# Fitting a minibinder to the loops of a DUF488 protein

The target was a DUF488 domain-containing protein from the bacterial order Micrococcales. Its binding site consisted mostly of loops, flanked by helices, with positively charged lysines and arginines set among a few nonpolar side chains. All structures and binding outcomes here were computed, not measured.

Target sequence: MIGIGYEGLSVDQLVARLQADGVEVLVDVRMTPLSRKPGFSKRALSEALSAAGIRYLHDRRLGNPKDNRAAYADASSDAGATARARYREIISSGDGAAAVRDLAALAEERAVAVLCFEADQAHCHREQVIAAVAGSAVLV

The starting design, an 81-residue minibinder: QFPLSDAQIEYLFSVVRRKMSPRQARRFERRFRRIVRLKRRGRRPPPIPEFGDGDDQDGLELALEEAFDDEQQEAFIDFLD

Modelled complex:
Amino acid sequence: MIGIGYEGLSVDQLVARLQADGVEVLVDVRMTPLSRKPGFSKRALSEALSAAGIRYLHDRRLGNPKDNRAAYADASSDAGATARARYREIISSGDGAAAVRDLAALAEERAVAVLCFEADQAHCHREQVIAAVAGSAVLV
Amino acid sequence: QFPLSDAQIEYLFSVVRRKMSPRQARRFERRFRRIVRLKRRGRRPPPIPEFGDGDDQDGLELALEEAFDDEQQEAFIDFLD
């Protein structure tokens, strides 16, 4: 399972990268899947991916709240550590943990990519989604 | 057709006025009312530029998180898309 950020990409460039990596399903982990960048709002993105034979899913349970995003830009700060700890708790219980299990089950059967905005995966919550799924894949 | 009541929308507008500049808040309210009218006529509305990646336009998303629970936020976002 891989991550991809659409910062600096057109929709055509995103699709080309997903095809090159053999991705079958894109899971959108944005809390709010709307964008001013043309083609990256939920409906338009889903249509473009479908035209390329790629399934689109949006899972809001894996979203990062808006007030928890800005601190991700500085991985070494106390604020950055606090923000990452808060997101880890969101995906470790309740609906978030269920979403991680569902994503892990999907990734066992399909080539999956997870989508958010930031080009640098270290500045985005998708890194933690990937890590959580990797931990679940060790299950019997 | 719209998934939220008038009272819920007026509460959102009150939160938007705290989170956004007065000019941005008035612009959002105008655009939202236009979206409602267009959807009543079966037309696809234009996108709302107050949603955005990384600048002072983030106040709307913060307002949604304060005003609405997860189900209400999802319904509102799906309505706008």
């Amino acid at each position: 399972m891989i991550g991809i950020g659409y910062e600096g990409l057109s929709v055509d460039q995103l699709v080309a990268r997903l095809q090159a990596d053999g991705v079958e399903v894109l899971v959108d982990v944005r809390m709010t899947p709307l964008s001013r960048k043309p083609g990256f709002s939920k409906r338009a993105l889903s249509e473009a991916l479908s035209a390329a034979g790629i399934r689109y899913l949006h899972d809001r349970r894996l979203g990062n709240p808006k007030d928890n995003r800005a601190a991700y830009a500085d991985a070494s700060s106390d604020a950055g550590a606090t923000a990452r700890a808060r997101y880890r708790e969101i995906i470790s219980s309740g609906d978030g943990a269920a979403a991680v299990r569902d994503l892990a089950a999907l990734a066992e059967e399909r080539a999956v990519a997870v989508l958010c905005f930031e080009a640098d995966q270290a500045h985005c919550h998708r890194e933690q989604v990937i890590a959580a799924v990797a931990g679940s894949a060790v299950l019997v | 057709q719209f998934p939220l009541s008038d009272a819920q929308i007026e509460y959102l507008f009150s939160v938007v006025r705290r989170k956004m500049s007065p000019r941005q808040a008035r612009r959002f309210e105008r655009r939202f009312r236009r979206i409602v009218r267009l959807k009543r006529r079966g037309r696809r509305p234009p996108p709302i530029p107050e949603f955005g990646d990384g600048d002072d336009q983030d106040g709307l998303e913060l307002a949604l998180e304060e005003a609405f629970d997860d189900e209400q936020q999802e319904a509102f976002i799906d309505f706008l898309d």

At the outset, the binder's third helix lay against the target loop running from Thr32 to Arg36. Its fourth helix faced the target's Lys66, while its fifth helix and tail reached from the target's Arg60 across Leu34 to Arg43. Each mutant was built from, and compared with, the best design up to that point, called the working design.

## The acidic fourth helix and the binder's far end

The mutant with tryptophan in place of Asp58 was one to drop, predicted to bind the target worse. On the binder's fourth helix, Asp58 had rested against the target's Lys66 and formed a salt bridge with it, a pairing of opposite charges that neutral tryptophan cannot supply. The mutant could not be placed reliably, so its own contacts were unknown.

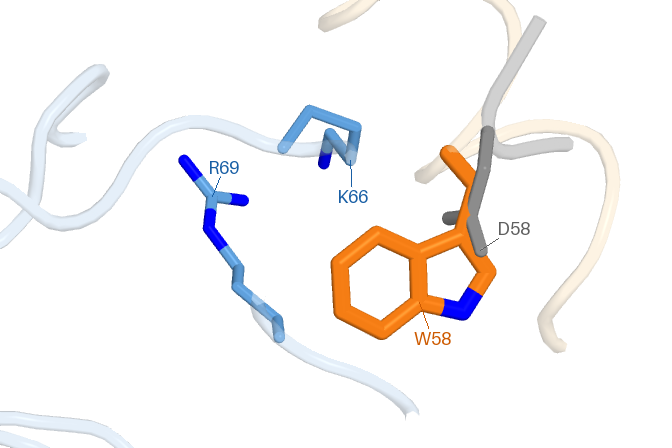
Tryptophan in place of Asp58, near the target's Lys66 and Arg69, with the old side chain gray, the new one orange and target residues blue. In every panel, a dashed line is a polar contact in that particular model; the text follows the consensus of the predictions, so the two can differ.

Aspartate in place of Glu65 was likely a setback for predicted binding. The glutamate had lain against the target's Pro65 and Lys66 and hydrogen-bonded to the Lys66 backbone, despite the like charge of Asp67 nearby. Aspartate is one carbon shorter, so reach may have been the problem, though the modelled complex was too uncertain to show it.

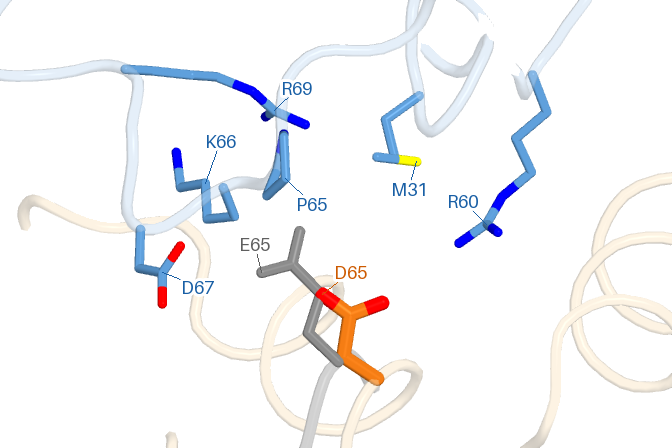
Aspartate in place of Glu65, with target residues including Pro65, Lys66 and Asp67.

For valine in place of Leu80, predicted binding was higher, and the change entered the working design. The leucine, on the binder's fifth helix, had made no consistent contact with the target, and valine only grazed the target's Leu34. So faint a contact did not explain the gain.

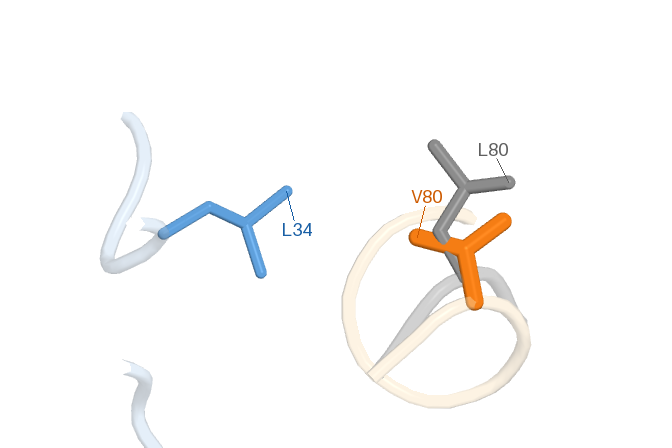
Valine in place of Leu80, beside the target's Leu34.

With methionine in place of Ile48, glutamine in place of Glu50 and tyrosine in place of Glu61, the computed verdict was strongly unfavorable. Ile48 and Glu50, on the third helix, had not engaged the target steadily. Glu61 had hydrogen-bonded to the target's Thr32, leaned on Lys66 and formed a salt bridge with Arg69. Losing that acid was a plausible cause, but the changes came together and gave no dependable structure.

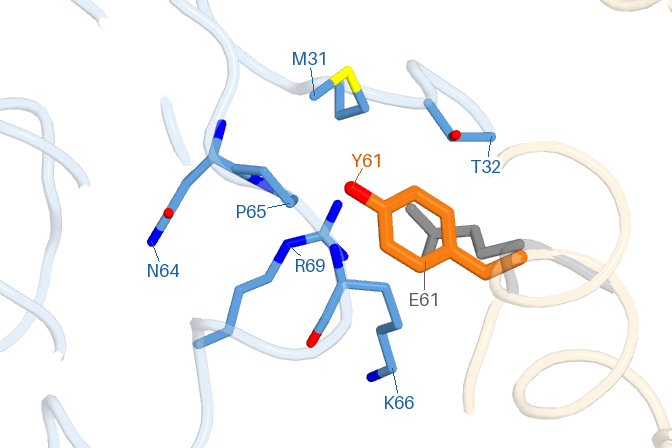
Tyrosine in place of Glu61, with the mutant laid onto the earlier design's pose near the target's Thr32, Lys66 and Arg69.

Aspartate in place of Glu65 was evaluated again, now alongside Val80, and this binder was predicted to bind more weakly than the working design. The aspartate formed a salt bridge with the target's Arg60 but gave up the glutamate's contacts with Pro65 and Lys66, including the backbone hydrogen bond. The new charge pair apparently did not repay that loss.

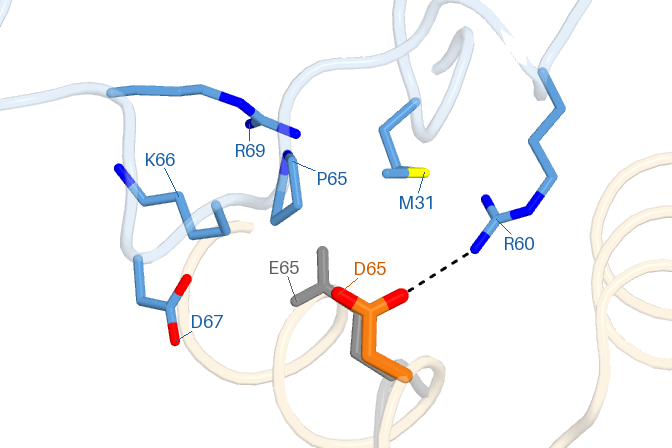
Aspartate in place of Glu65, shown with the target's Arg60, Pro65 and Lys66.

The mutant with tryptophan in place of Asp58, also remade alongside Val80, was discarded with worse predicted binding. Tryptophan still lay against the target's Lys66, but without the salt bridge, suggesting that touching this lysine was worth less than also matching its charge. Farther away, the backbone of the binder's Asp81 lost a hydrogen bond to the target's Arg43.

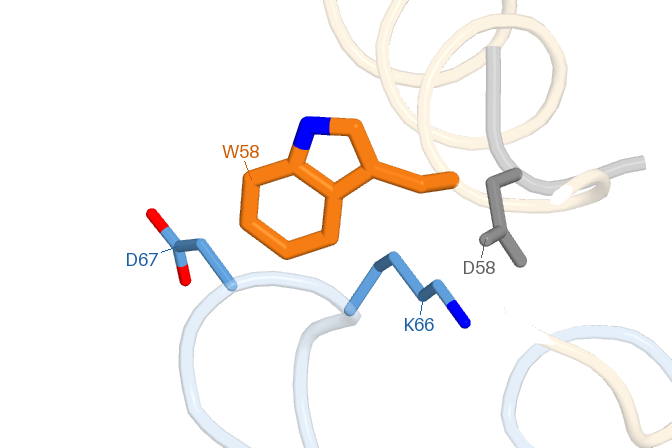
Tryptophan in place of Asp58, beside the target's Lys66 and Asp67.

## Around the target's Leu34

Tryptophan in place of Ile77 was likely a large setback for predicted binding. From the fifth helix, the isoleucine had nestled against the target's Thr32, Pro33 and Leu34, a largely nonpolar patch suited to a compact hydrocarbon side chain. Tryptophan's double ring may have been too bulky, although no trustworthy placement emerged to confirm a clash.

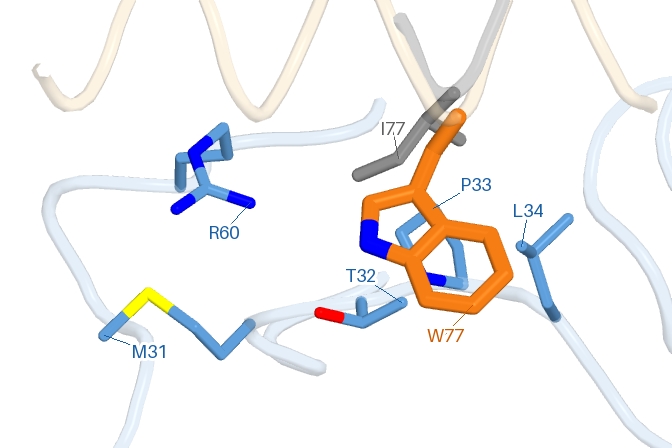
Tryptophan in place of Ile77, with the mutant laid onto the earlier design's pose by the target's Thr32, Pro33 and Leu34.

For glutamate in place of Asp81, the binder's terminal residue, modelled binding was lower. Aspartate had touched the target's Leu34 and Arg43 and shared hydrogen bonds with the latter. The longer glutamate kept those partners and added Ser41 and Lys42, while the binder's Glu65 slipped off the target's Pro65. The contacts offered no clear explanation, a reminder that a wider footprint need not be a better one.

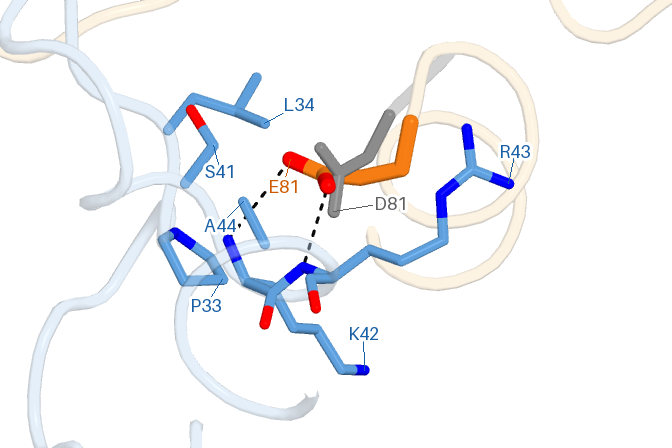
Glutamate in place of Asp81, with the target's Leu34, Ser41, Lys42 and Arg43.

With leucine in place of Gly52, the computed verdict was strongly favorable, and the change was carried forward. Glycine, on the third helix, had only brushed the target's Arg36. Leucine settled against the target's Leu34, probably shielding nonpolar surface from water, and it also favors a helix more than glycine does. Elsewhere, the binder's Glu65, Asp70 and Glu74 gained contacts with the target's Met31, Arg60 and His58, respectively, while Glu61 lost its hydrogen bond to the target's Thr32.

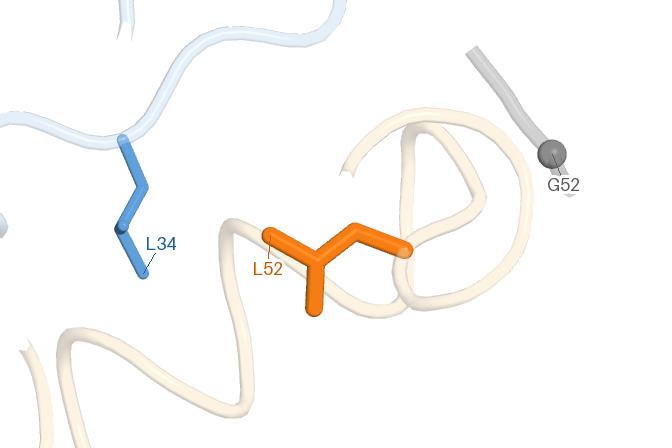
Leucine in place of Gly52 beside the target's Leu34, with the old binder laid onto the new pose.

## Beside the target's Lys66

The mutant with alanine in place of Leu62 was rejected, predicted to bind far worse. Leucine had reached from the fourth helix to the target's Lys66 and Asp67, whereas alanine made no lasting contact. Even charged residues have hydrocarbon stretches to cover, and a lone methyl group was probably too short for the job.

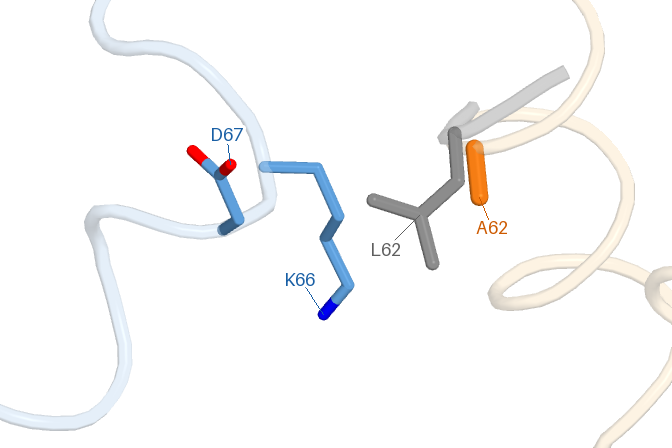
Alanine in place of Leu62, opposite the target's Lys66 and Asp67.

Serine in place of Glu61 was likely a major step back in modelled binding. Serine still touched the target's Lys66 and restored the hydrogen bond to Thr32, but the salt bridge with Arg69 disappeared. The binder's Glu65 also stopped resting on the target's Pro65 and Lys66. A long, charged side chain seemed to matter more here than a hydrogen bond, consistent with the earlier mutant carrying tyrosine.

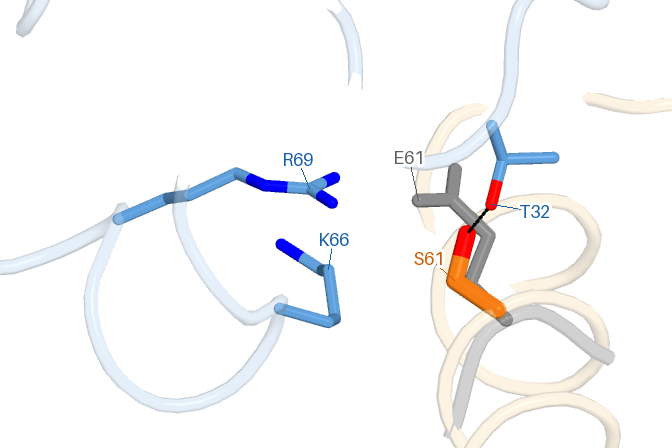
Serine in place of Glu61, with the target's Thr32, Lys66 and Arg69.

## The target's stretch from Leu34 to Arg43

For tryptophan in place of Leu52, predicted binding was far lower. The larger residue lost leucine's contact with the target's Leu34 and merely skimmed Arg36, so shape appeared to count for more than nonpolar bulk. The binder's Glu74 also lost its bonds to the target's His58 and Arg60, though a salt bridge appeared between the binder's Arg44 and the target's Glu47.

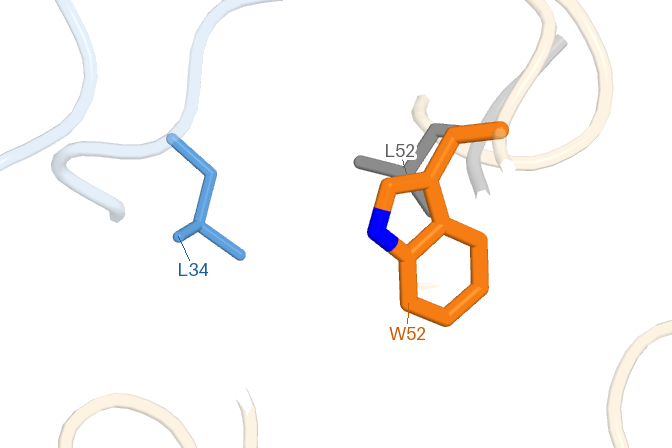
Tryptophan in place of Leu52, shown with the target's Leu34.

With proline in place of Ile48, aspartate in place of Glu65 and glutamine in place of Asp81, the computed verdict was heavily unfavorable. By then Ile48 lay against the target's Leu34, and Glu65 had added a salt bridge with the target's Arg69. Proline can disrupt a helix, aspartate shortened the reach, and glutamine removed a charge near the target's Arg43. Any of these could have contributed, and the mutant's position on the target remained unresolved.

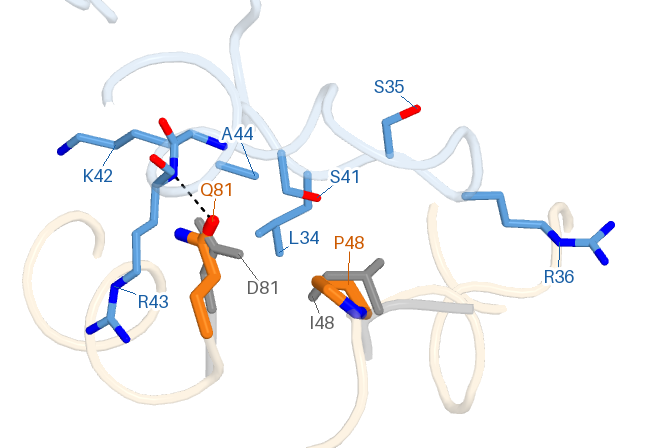
Glutamine in place of Asp81 and proline in place of Ile48, with target residues including Leu34, Ser41 and Arg43.

Serine in place of Asp81 was evaluated, and this binder was expected to bind much more weakly than the working design. Serine still touched the target's Arg43 but lost contact with Leu34 and the hydrogen bonds to Lys42 and Arg43. New contacts elsewhere evidently did not compensate. Taken with the glutamate result, this suggested that both aspartate's length and its charge suited the tail.

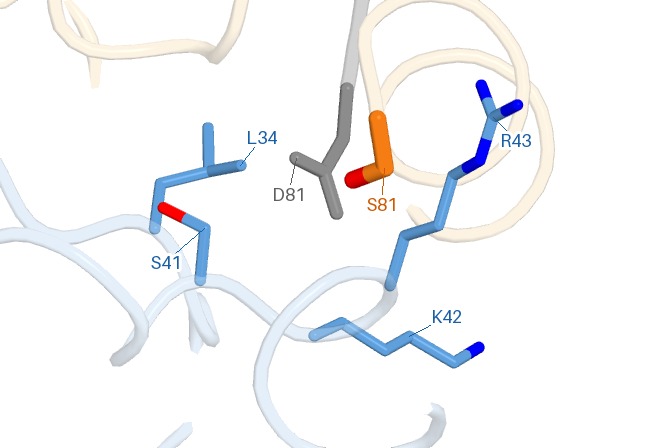
Serine in place of Asp81, near the target's Leu34, Lys42 and Arg43.

## Along the target's Arg36 loop

The mutant with histidine in place of Asp53, tyrosine in place of Gly54 and isoleucine in place of Asp55 was a keeper, predicted to bind better, so all three changes joined the working design. Just beforehand, this binder loop had made only glancing contact with the target's Arg36. Now the backbone of Ile55 hydrogen-bonded to that arginine, while His53 and Tyr54 found no regular partner. The binder's Ile48 and Leu52 also reached the target's Ser41 and Ser35, respectively. The loop may have settled into a better shape, but no single change could take the credit.

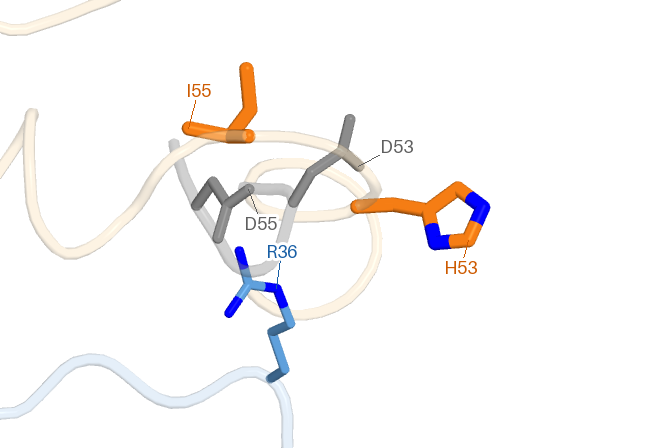
Isoleucine in place of Asp55 and histidine in place of Asp53 near the target's Arg36, with the old binder laid onto the new pose.

Glutamate in place of Pro49, glutamine in place of Leu52 and leucine in place of Ile77 together were likely a severe setback for predicted binding. Position 49 traded the target's Arg36 for Pro38 and the Gly39 backbone. Gln52 no longer lay along the target's Ser35 and Arg36, and Leu77 missed its Thr32. A looser fit to this loop was a reasonable inference, though each change's share was unclear.

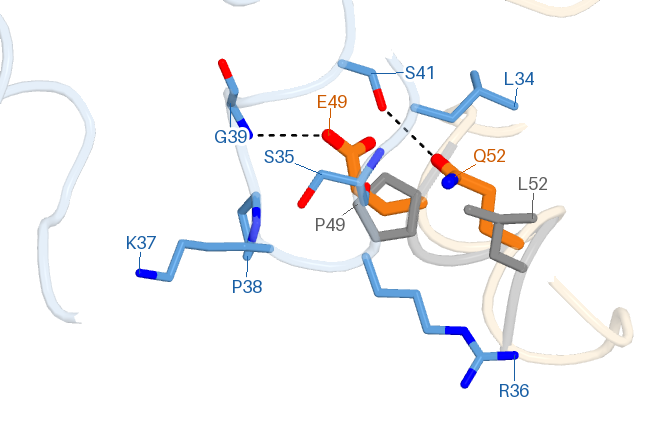
Glutamine in place of Leu52 and glutamate in place of Pro49, with the target's Leu34, Arg36, Pro38 and Gly39.

For glutamine in place of Leu52 alone, computed binding was far lower. Glutamine kept the contact with the target's Leu34 and the backbone hydrogen bond to Arg36, but lost leucine's snug fit along Ser35 and Arg36. The binder's Ile48 and Pro49 also came away from the target's Ser41 and Arg36. This change was thus enough for a large loss, probably because a polar amide was a poor substitute for leucine's branched, nonpolar tip.

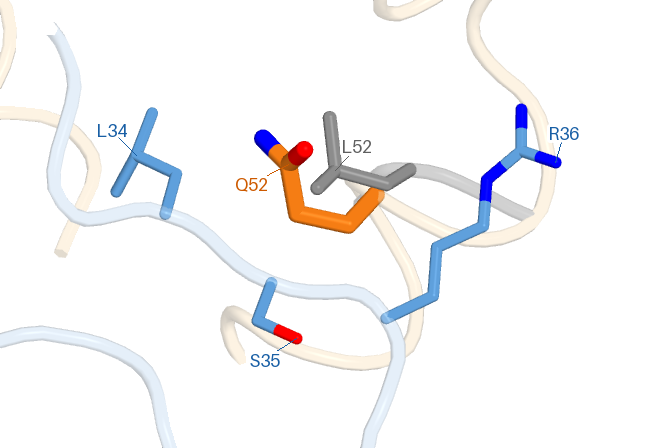
Glutamine in place of Leu52, beside the target's Leu34, Ser35 and Arg36.

## What this target wants from a binder

The best design carried Leu52, His53, Tyr54, Ile55 and Val80. It was predicted to bind far better than the start, with a confidently modelled interface.

Its sequence: QFPLSDAQIEYLFSVVRRKMSPRQARRFERRFRRIVRLKRRGRRPPPIPEFLHYIDQDGLELALEEAFDDEQQEAFIDFVD

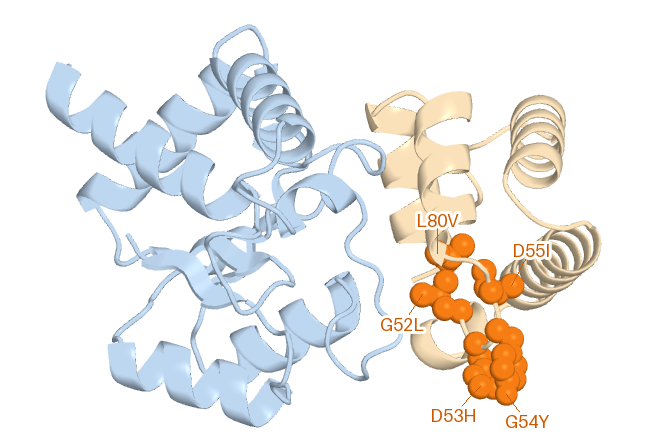
The whole final complex, with the target pale blue, the binder pale orange and the side chains that differ from the start as orange spheres.

The predictions favored medium-sized, branched nonpolar side chains against the target's loops: leucine at binder position 52 along Leu34 to Arg36, isoleucine at 77 over Thr32 to Leu34, and leucine at 62 against Lys66 and Asp67. They also favored valine at 80 and, as a group, histidine, tyrosine and isoleucine at 53 to 55, for less clear reasons.

Around that core, they favored well-placed acids: the binder's Asp58 at the target's Lys66, Glu61 and Glu65 at its Lys66 and Arg69, and Asp81 at its Arg43. The binder's Asp70 and Asp78 paired with the target's Arg60 and Lys42, but were never varied.

The predictions argued against tryptophan at binder positions 52, 58 or 77, glycine or glutamine at 52, and alanine at 62. They likewise disfavored removing the charge at 58, 61 or 81, and even swapping one acid for the other at 65 or 81, where a single carbon was enough to weaken predicted binding.